# A nanobody against a UspA domain from Owenia fusiformis

The target was a UspA (universal stress protein) domain-containing protein from Owenia fusiformis. The site combined a helical face, neighbouring strands and several loops. All structures and binding effects described here, however plausible, were computed rather than measured.

Target sequence: MATQSNGRIVVIPVDSSDHAARAFNWYIDNIHSSQHRIHIIHVGEPIMPSTGSSLKSFNTEIWEAMLQEESRKAEELISRYTEKIKVLNIEAETYHEFSNNAGHAIVKYSEKHDASMIVMGSRGLGAIRRTFLGSVSDYVLHHANLPVLVIPKKNNAKAT

Starting nanobody: QVQLVETGGGLVQAGGSLRLSCAASGSTSSILIYGWFRQAPGKEREFVATIYSGDGATYYADSVKGRFTISRDNGKNMVYLQMHSLKPEDTAIYYCAAVSLPSPNSARIYIYWGQGTQVTVSS

In silico complex, binder last:
Amino acid sequence: MATQSNGRIVVIPVDSSDHAARAFNWYIDNIHSSQHRIHIIHVGEPIMPSTGSSLKSFNTEIWEAMLQEESRKAEELISRYTEKIKVLNIEAETYHEFSNNAGHAIVKYSEKHDASMIVMGSRGLGAIRRTFLGSVSDYVLHHANLPVLVIPKKNNAKAT
Amino acid sequence: QVQLVETGGGLVQAGGSLRLSCAASGSTSSILIYGWFRQAPGKEREFVATIYSGDGATYYADSVKGRFTISRDNGKNMVYLQMHSLKPEDTAIYYCAAVSLPSPNSARIYIYWGQGTQVTVSS
């Protein structure tokens, strides 16, 4: 049941990178209005056991603790954005999940909620140096059926 | 709560094949990852294979890559480990595992383990 049909949902995927922070800040500074509702989402990839790891890096108790720490870090990340949103007095929701394909999770979430647009950085953690787009933003651009705004890094390094 | 029950273990000659099954019950919709692990006598439990519940991506330990296949039957909440070209070094108790995030927006992750099934590969 839709209780408010005229709000525009903007999905902003975040991670701990400067790229995500830049995209969020740019959206706030240039696009956001009282007609928008922000959905901050984070998709984490759980730490998997490795066959090449030393015996110290694998133990079932250690693996469980590492997974819990990844979840705690995700919650802390979300809280930092929630606090910023509160200071700005903006209506927002937050969500996080774990997946090995963050782009797919972002697209699926955005479609489920009938988002008006997705706003993201050109890169995130683990971005490939030789491309302008990281794997997540590349996936989202190729698979989303809604507007996608990709915020690149400022081009200050080229000017010097 | 998630319960995991392994079946299909047994004695097999080197070069043979076995298929292990893991039946998952309870709150299975929140499971992110299913996996197989094994523990040989005197060794620590080691990773064998995992499958993501979402897109079905699979990962394997180097020691089993090309010989073992993890798969799942989403309709029956079953996870399988098909083992071919078995070696005496594959002798171990094999455990099914599931990683679950049982409530939306919760940071709490749970790992569930089965009781294991014995695989013995004779030379």
């Amino acid at each position: 049941m839709a209780t408010q049909s005229n709000g525009r949902i903007v999905v902003i995927p975040v991670d701990s990178s400067d790229h995500a922070a830049r995209a969020f800040n740019w959206y706030i500074d240039n696009i956001h209005s009282s007609q928008h509702r922000i959905h901050i989402i984070h998709v984490g990839e759980p730490i998997m056991p490795s066959t090449g790891s030393s015996l110290k890096s694998f133990n079932t108790e250690i693996w469980e603790a590492m997974l819990q720490e990844e979840s705690r870090k995700a919650e802390e990340l979300i809280s930092r954005y929630t606090e910023k949103i509160k200071v700005l007095n903006i209506e927002a929701e937050t969500y996080h999940e774990f997946s090995n394909n963050a782009g797919h999770a972002i697209v699926k979430y955005s479609e489920k909620h009938d988002a008006s647009m997705i706003v993201m950085g050109s890169r995130g953690l683990g971005a490939i140096r030789r491309t302008f787009l990281g794997s997540v933003s590349d996936y989202v651009l190729h698979h989303a059926n809604l507007p996608v705004l990709v915020i690149p890094k400022k081009n200050n390094a080229k000017a010097t | 709560q998630v319960q995991l029950v392994e079946t299909g273990g047994g004695l097999v000659q080197a070069g043979g094949s076995l298929r292990l099954s893991c039946a998952a019950s309870g709150s299975t919709s929140s499971i992110l990852i299913y996996g197989w692990f094994r523990q040989a006598p005197g060794k620590e439990r080691e990773f064998v294979a995992t499958i993501y519940s979402g897109d079905g991506a699979t990962y394997y330990a180097d020691s089993v890559k090309g010989r073992f296949t993890i798969s799942r039957d989403n309709g029956k909440n079953m996870v399988y480990l098909q083992m071919h070209s078995l070696k005496p070094e594959d002798t171990a108790i094999y455990y099914c595992a599931a990683v679950s995030l049982p409530s939306p927006n919760s940071a709490r992750i749970y790992i569930y383990w089965g009781q294991g099934t014995q695989v013995t590969v004779s030379s």

Numbering runs sequentially along each chain, without an antibody scheme.

## CDR2 and CDR3 across the strand and helix

The first variant combined S30R, G54S and N105G. The binder's Ser30 and Gly54 had no steady contacts, and Asn105 grazed target Thr94. The predicted outcome was a gain in binding, making this the current lead. Arg30 packed on target Tyr95, while Ser54 hydrogen-bonded to target Glu97, the Phe98 backbone and, through its own backbone, Lys108. These bonds plausibly anchored CDR2, though no edit was isolated.

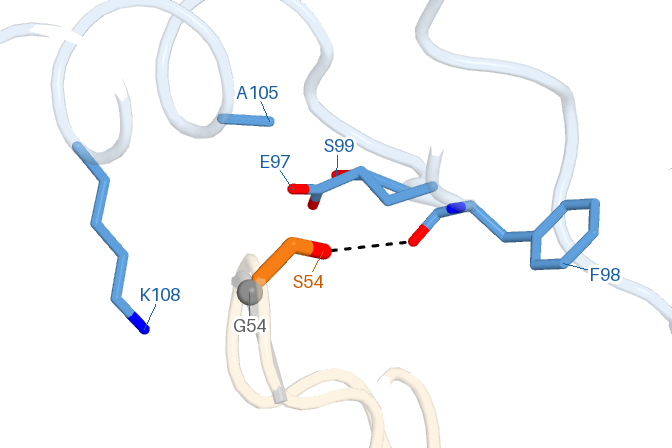
G54S near target Glu97, Phe98 and Lys108, with the old binder (gray) laid onto the new pose (new side chain orange, target residues blue). In every panel, a dashed line is a polar contact in that particular model; a bond that most other predictions lack is treated as absent in the text.

Next came S53W and I109N. The binder's Ser53 backbone bonded to target Lys108, and Ile109 lay against Leu67, Gln68 and Ser71 of the helix. The variant was predicted to associate far less readily than the current lead. No reliable pose emerged, perhaps because a polar amide suited the leucine surface poorly.

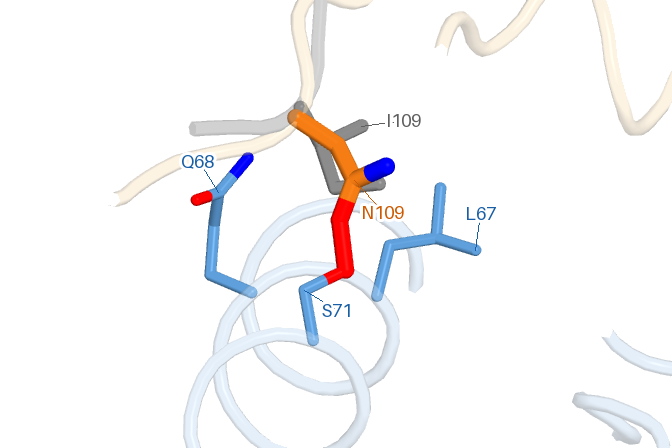
I109N beside target Leu67, Gln68 and Ser71.

I33L and I111Y changed a CDR1 isoleucine that brushed target Trp63 and Leu67, and a CDR3 isoleucine resting on Trp63 and Glu64. Set against the current lead, this was a much weaker predicted binder. It could not be placed confidently; the tyrosine may have crowded the helix.

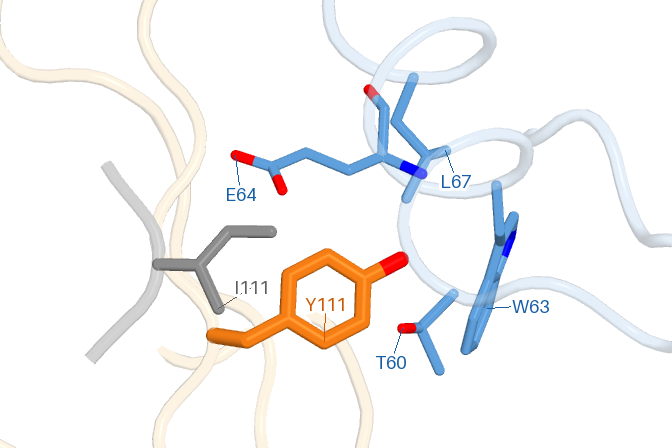
I111Y beside target Trp63 and Glu64.

A107Q was paired with I111L. The binder's Ala107 sat against target Ser71, Arg72 and Glu75, and Ile111 against Trp63 and Glu64. The variant showed reduced predicted binding. Its pose was uncertain, but glutamine may have been too long where the backbone approached closely enough to bond with Ser71.

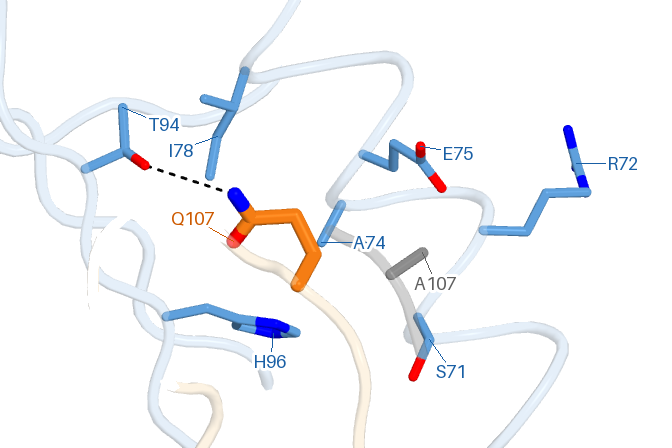
A107Q among target Ser71, Arg72 and Glu75.

D55L, A57Y and I109S came together. The binder's Asp55 hydrogen-bonded to target Ser99, Ala57 skimmed Asn100, and Ile109 covered Leu67. The modelled effect on binding was a large reduction. No dependable pose remained, and removing both a hydrogen-bond acceptor and a hydrophobic contact was a plausible cause.

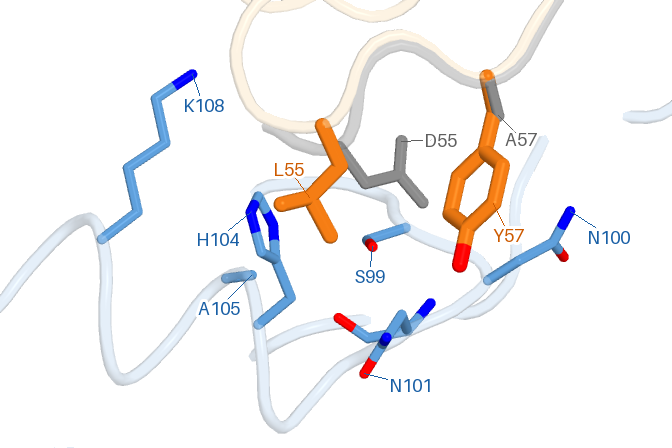
D55L and A57Y near target Ser99 and Asn100, with the variant laid onto the earlier pose.

R30L, S54T and D55R altered the binder's contacts with target Tyr95, the Glu97–Phe98 strand and Ser99, respectively. The predicted interaction lost much of its strength. The complex was poorly defined; reversing the charge at 55, near target Lys108, may have contributed.

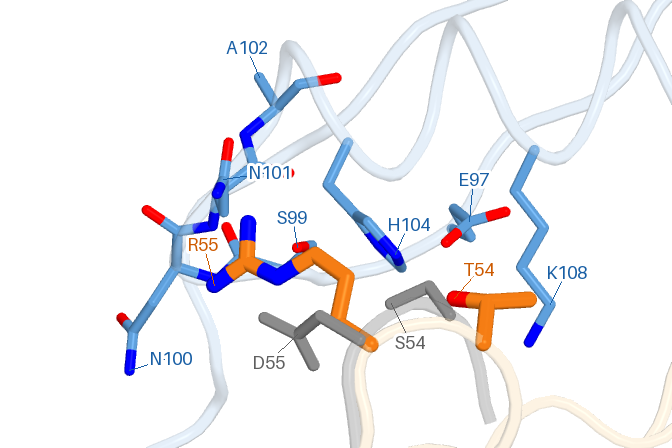
D55R and S54T near target Glu97, Ser99 and Lys108, with the variant laid onto the earlier pose.

## The rim of the site

S53R and S106T replaced binder serines, one bonded through its backbone to target Lys108, the other just reaching Glu75 and His96. The computed outcome was a loss of binding. Thr106 remained marginal, Arg53 found no steady partner, and neighbouring Ser54 lost its bonds to target Phe98 and Lys108. The added positive charge may have unsettled CDR2.

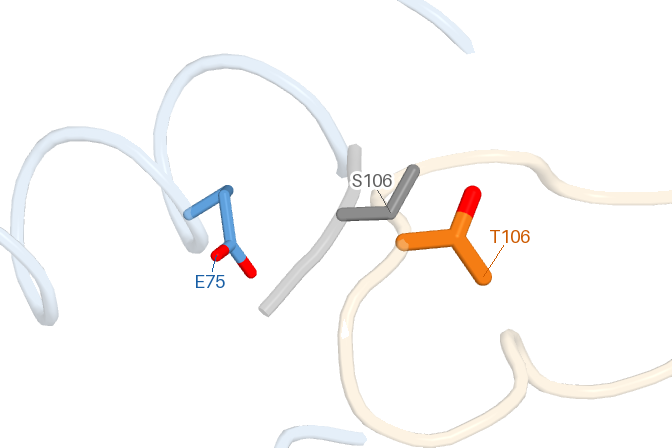
S106T beside target Glu75.

S53Y revisited that Lys108 contact, alongside Y59M. The binder's Tyr59 packed on target Pro46 and Met48 and bonded to Asn100. The variant was expected to associate about as readily as the current lead, which was retained. Tyr53 made no lasting contact and Met59 kept only Met48, suggesting that neither lost hydrogen bond was essential.

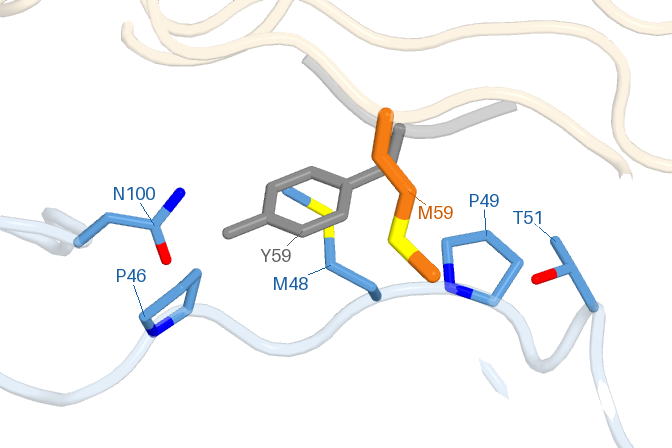
Y59M near target Pro46, Met48 and Asn100.

D55N and I109V modified the binder's Ser99 partner and its isoleucine on the target helix. This was a weaker predicted binder than the current lead. Asn55 switched to target Asn100, Ser54 lost its bonds to Glu97 and Phe98, and Val109 packed only on Leu67. Even these conservative edits apparently loosened both regions.

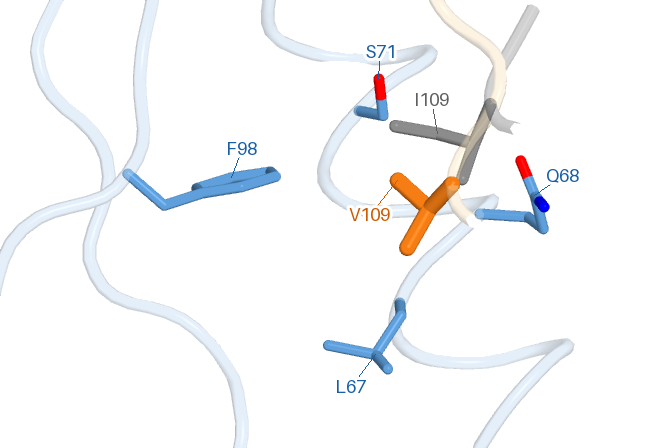
I109V beside target Leu67, Gln68 and Ser71.

P102T and R108L both lay in CDR3, where Pro102 had no steady contact and Arg108 only brushed target Gln68. The variant showed greatly improved predicted binding and became the current lead. Thr102 stayed free, while Leu108 packed on target Glu75, presumably against its aliphatic stem. Framework Arg45 and Phe47 gained backbone-to-backbone bonds with target Thr60 and Phe58, so the benefit may have come from better overall seating.

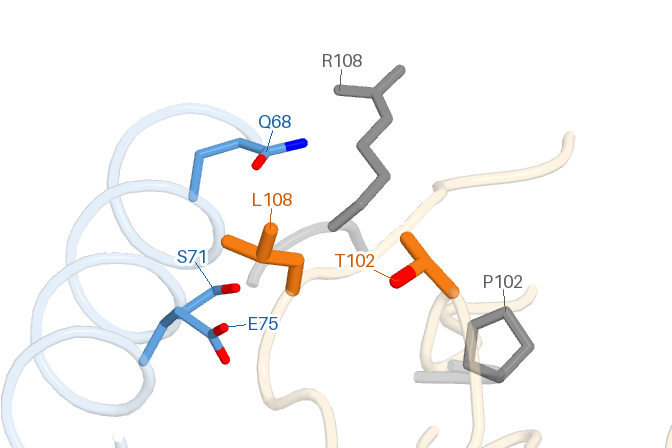
R108L and P102T, with target Gln68, Ser71 and Glu75.

## The proline-containing loop and the helical face

Y52G, L108N and I111L followed. The binder's Tyr52 packed on target Pro46 and Phe98 and bonded to the Ile47 backbone; Leu108 touched Glu75, and Ile111 touched Trp63 and Glu64. The predicted effect was a large reduction in binding. No trustworthy pose was found, and deleting a ring that bridged loop and strand was one likely contributor.

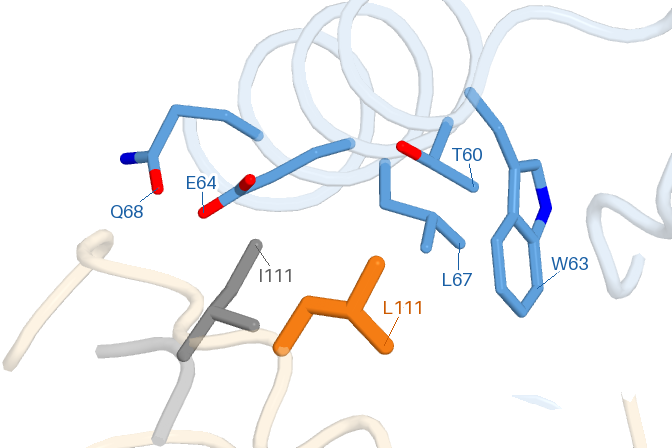
I111L beside target Trp63 and Glu64.

Y59F and S106A each removed a binder hydroxyl, from residues now bonded to target Asn100 and Glu75, respectively. The modelled interaction lost considerable strength. Phe59 packed on target Met48 and Asn100, while Ala106 lost contact. Since Met59 had been tolerated without a hydroxyl, suspicion fell on position 106, although that comparison involved an earlier lead.

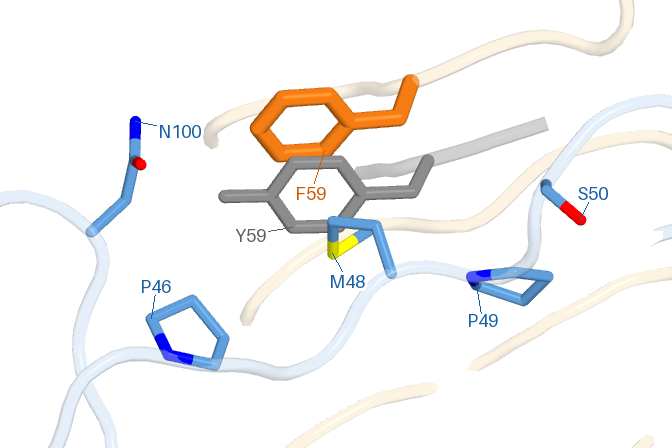
Y59F near target Pro46, Met48 and Asn100.

T50D and I109F changed a binder threonine at the edge of target Trp63 and the isoleucine on Leu67, Gln68 and Ser71. The predicted outcome was a large loss of binding. The pose was unresolved; either a charge beside the tryptophan or an oversized ring against the helix could have been responsible.

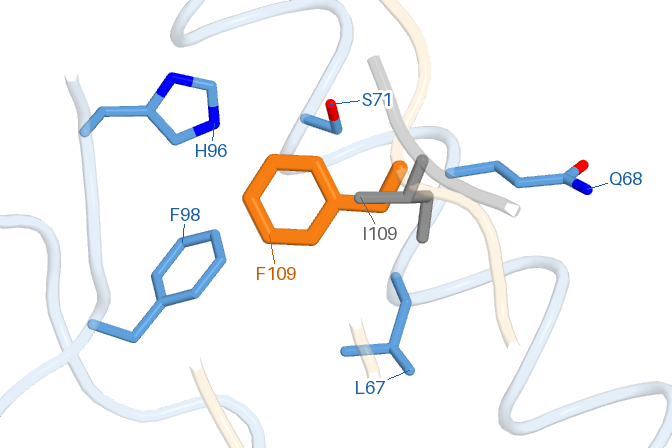
I109F near target Leu67, Gln68 and Ser71.

A97K, L101I and L108Q replaced CDR3 residues that packed on target Trp63, grazed His96 and packed on Glu75, respectively. This variant was predicted to associate far less readily. It had no convincing pose, possibly because a long, charged lysine could not fit where alanine had met the indole.

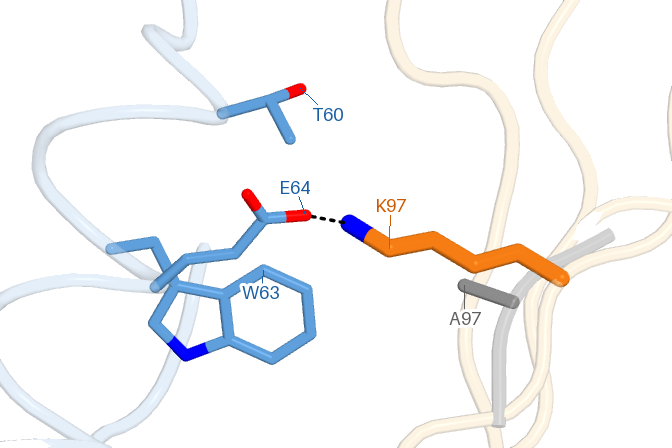
A97K near target Thr60, Trp63 and Glu64.

Y52H altered the binder's bridge between target Pro46 and Phe98, and came with G105A, at a glycine whose backbone bonded to target Thr94. The variant was a much weaker predicted binder. His52 held Phe98 but lost Pro46 and Ile47, and Ala105 lost the Thr94 bond. Histidine was probably too short, and the added methyl may have constrained CDR3.

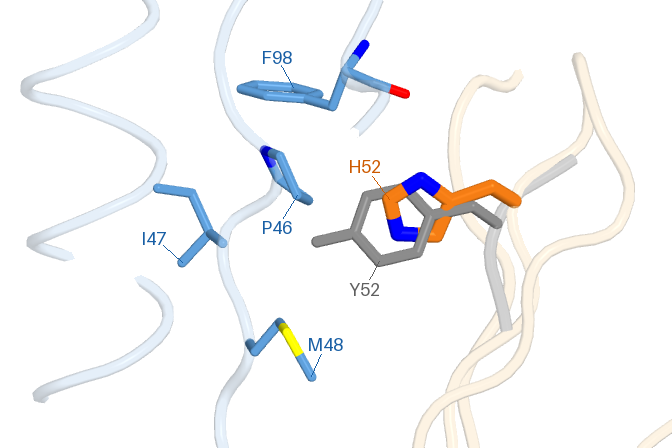
Y52H near target Pro46, Ile47 and Phe98.

V99Y and I111H put rings in place of two binder side chains resting on target Trp63. The variant showed reduced predicted binding. The pose shifted: Tyr99 packed on Trp63 and bonded to Glu64, His111 touched only Glu64, and framework Phe37 left Trp63. The extra bulk seemed to displace the nanobody.

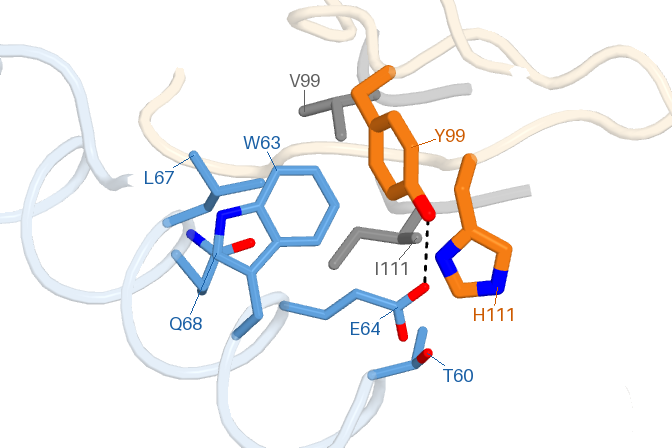
V99Y and I111H beside target Trp63 and Glu64.

## CDR2 and the flanks of CDR3

S53T and Y110N changed binder residues that had no steady contacts in the current lead. The predicted effect was an improvement, and both edits were kept. Neither new residue engaged the target steadily, and Ile111 lost its packing on target Trp63, so the contacts did not explain the gain.

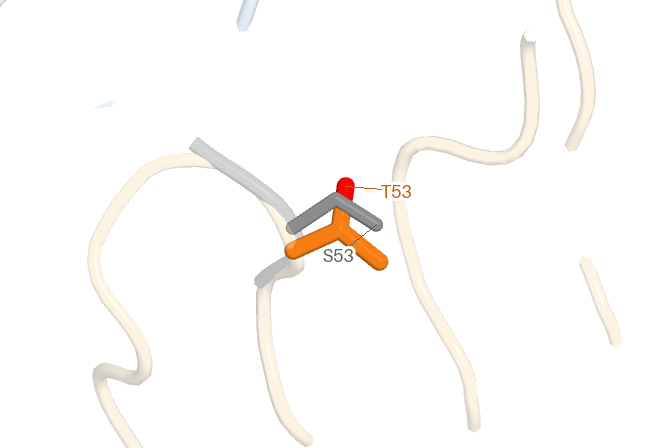
S53T, with no target residue close enough to be drawn.

S54H, D55L and L108N changed the binder residues bonded to target Phe98 and Lys108, bonded to Ser99, and packed on Glu75, respectively. The predicted interaction lost much of its strength. His54 packed on target Glu97 and Ala105, Leu55 on His104, and Asn108 still on Glu75. Packing apparently made a poor substitute for CDR2's hydrogen bonds.

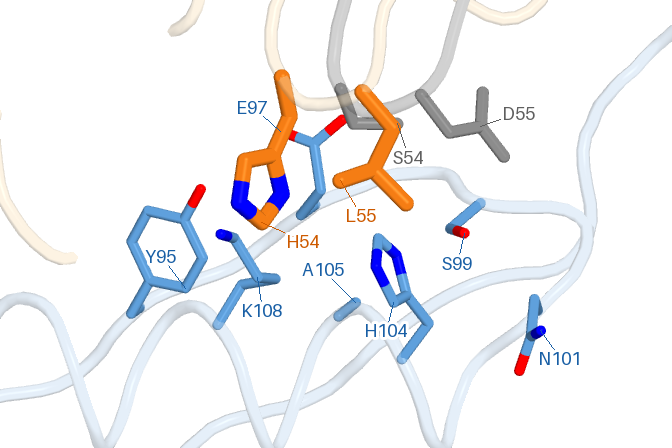
S54H and D55L near target Glu97, Ser99, His104 and Ala105.

## What the target asks of a binder

The best design carried S30R, S53T, G54S, P102T, N105G, R108L and Y110N. Its interface was confidently modelled, and its predicted binding was far better than that of the start.

Final sequence: QVQLVETGGGLVQAGGSLRLSCAASGSTSRILIYGWFRQAPGKEREFVATIYTSDGATYYADSVKGRFTISRDNGKNMVYLQMHSLKPEDTAIYYCAAVSLTSPGSALINIYWGQGTQVTVSS

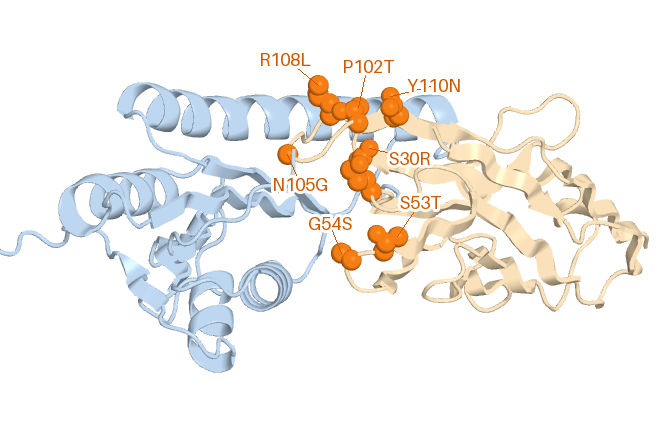
The final complex, with the target pale blue, the binder pale orange and the side chains differing from the start as orange spheres.

Because edits always came in groups, individual preferences remained inferences. Along the target helix, the predictions favored compact nonpolar binder residues: Ala97 and Val99 on Trp63, Ile111 on Glu64, Ile109 on Leu67, and Ala107 and Leu108 by Glu75. Framework Phe37 and Trp113 also covered target Trp63, while Arg45 and Phe47 paired with the target backbone.

Across the strands and loops, they favored the binder's Tyr52 spanning target Pro46 and Phe98, small polar Ser54 and Asp55 bonding to Phe98 and Ser99, and Gly105 beside Thr94. Binder positions 53 and 59 were more tolerant, though not of everything. The predictions argued against added bulk or charge around target Trp63, reshaping either CDR3 isoleucine, polar replacements for Leu108, and trading CDR2's bonds to the 98–99 segment for packing.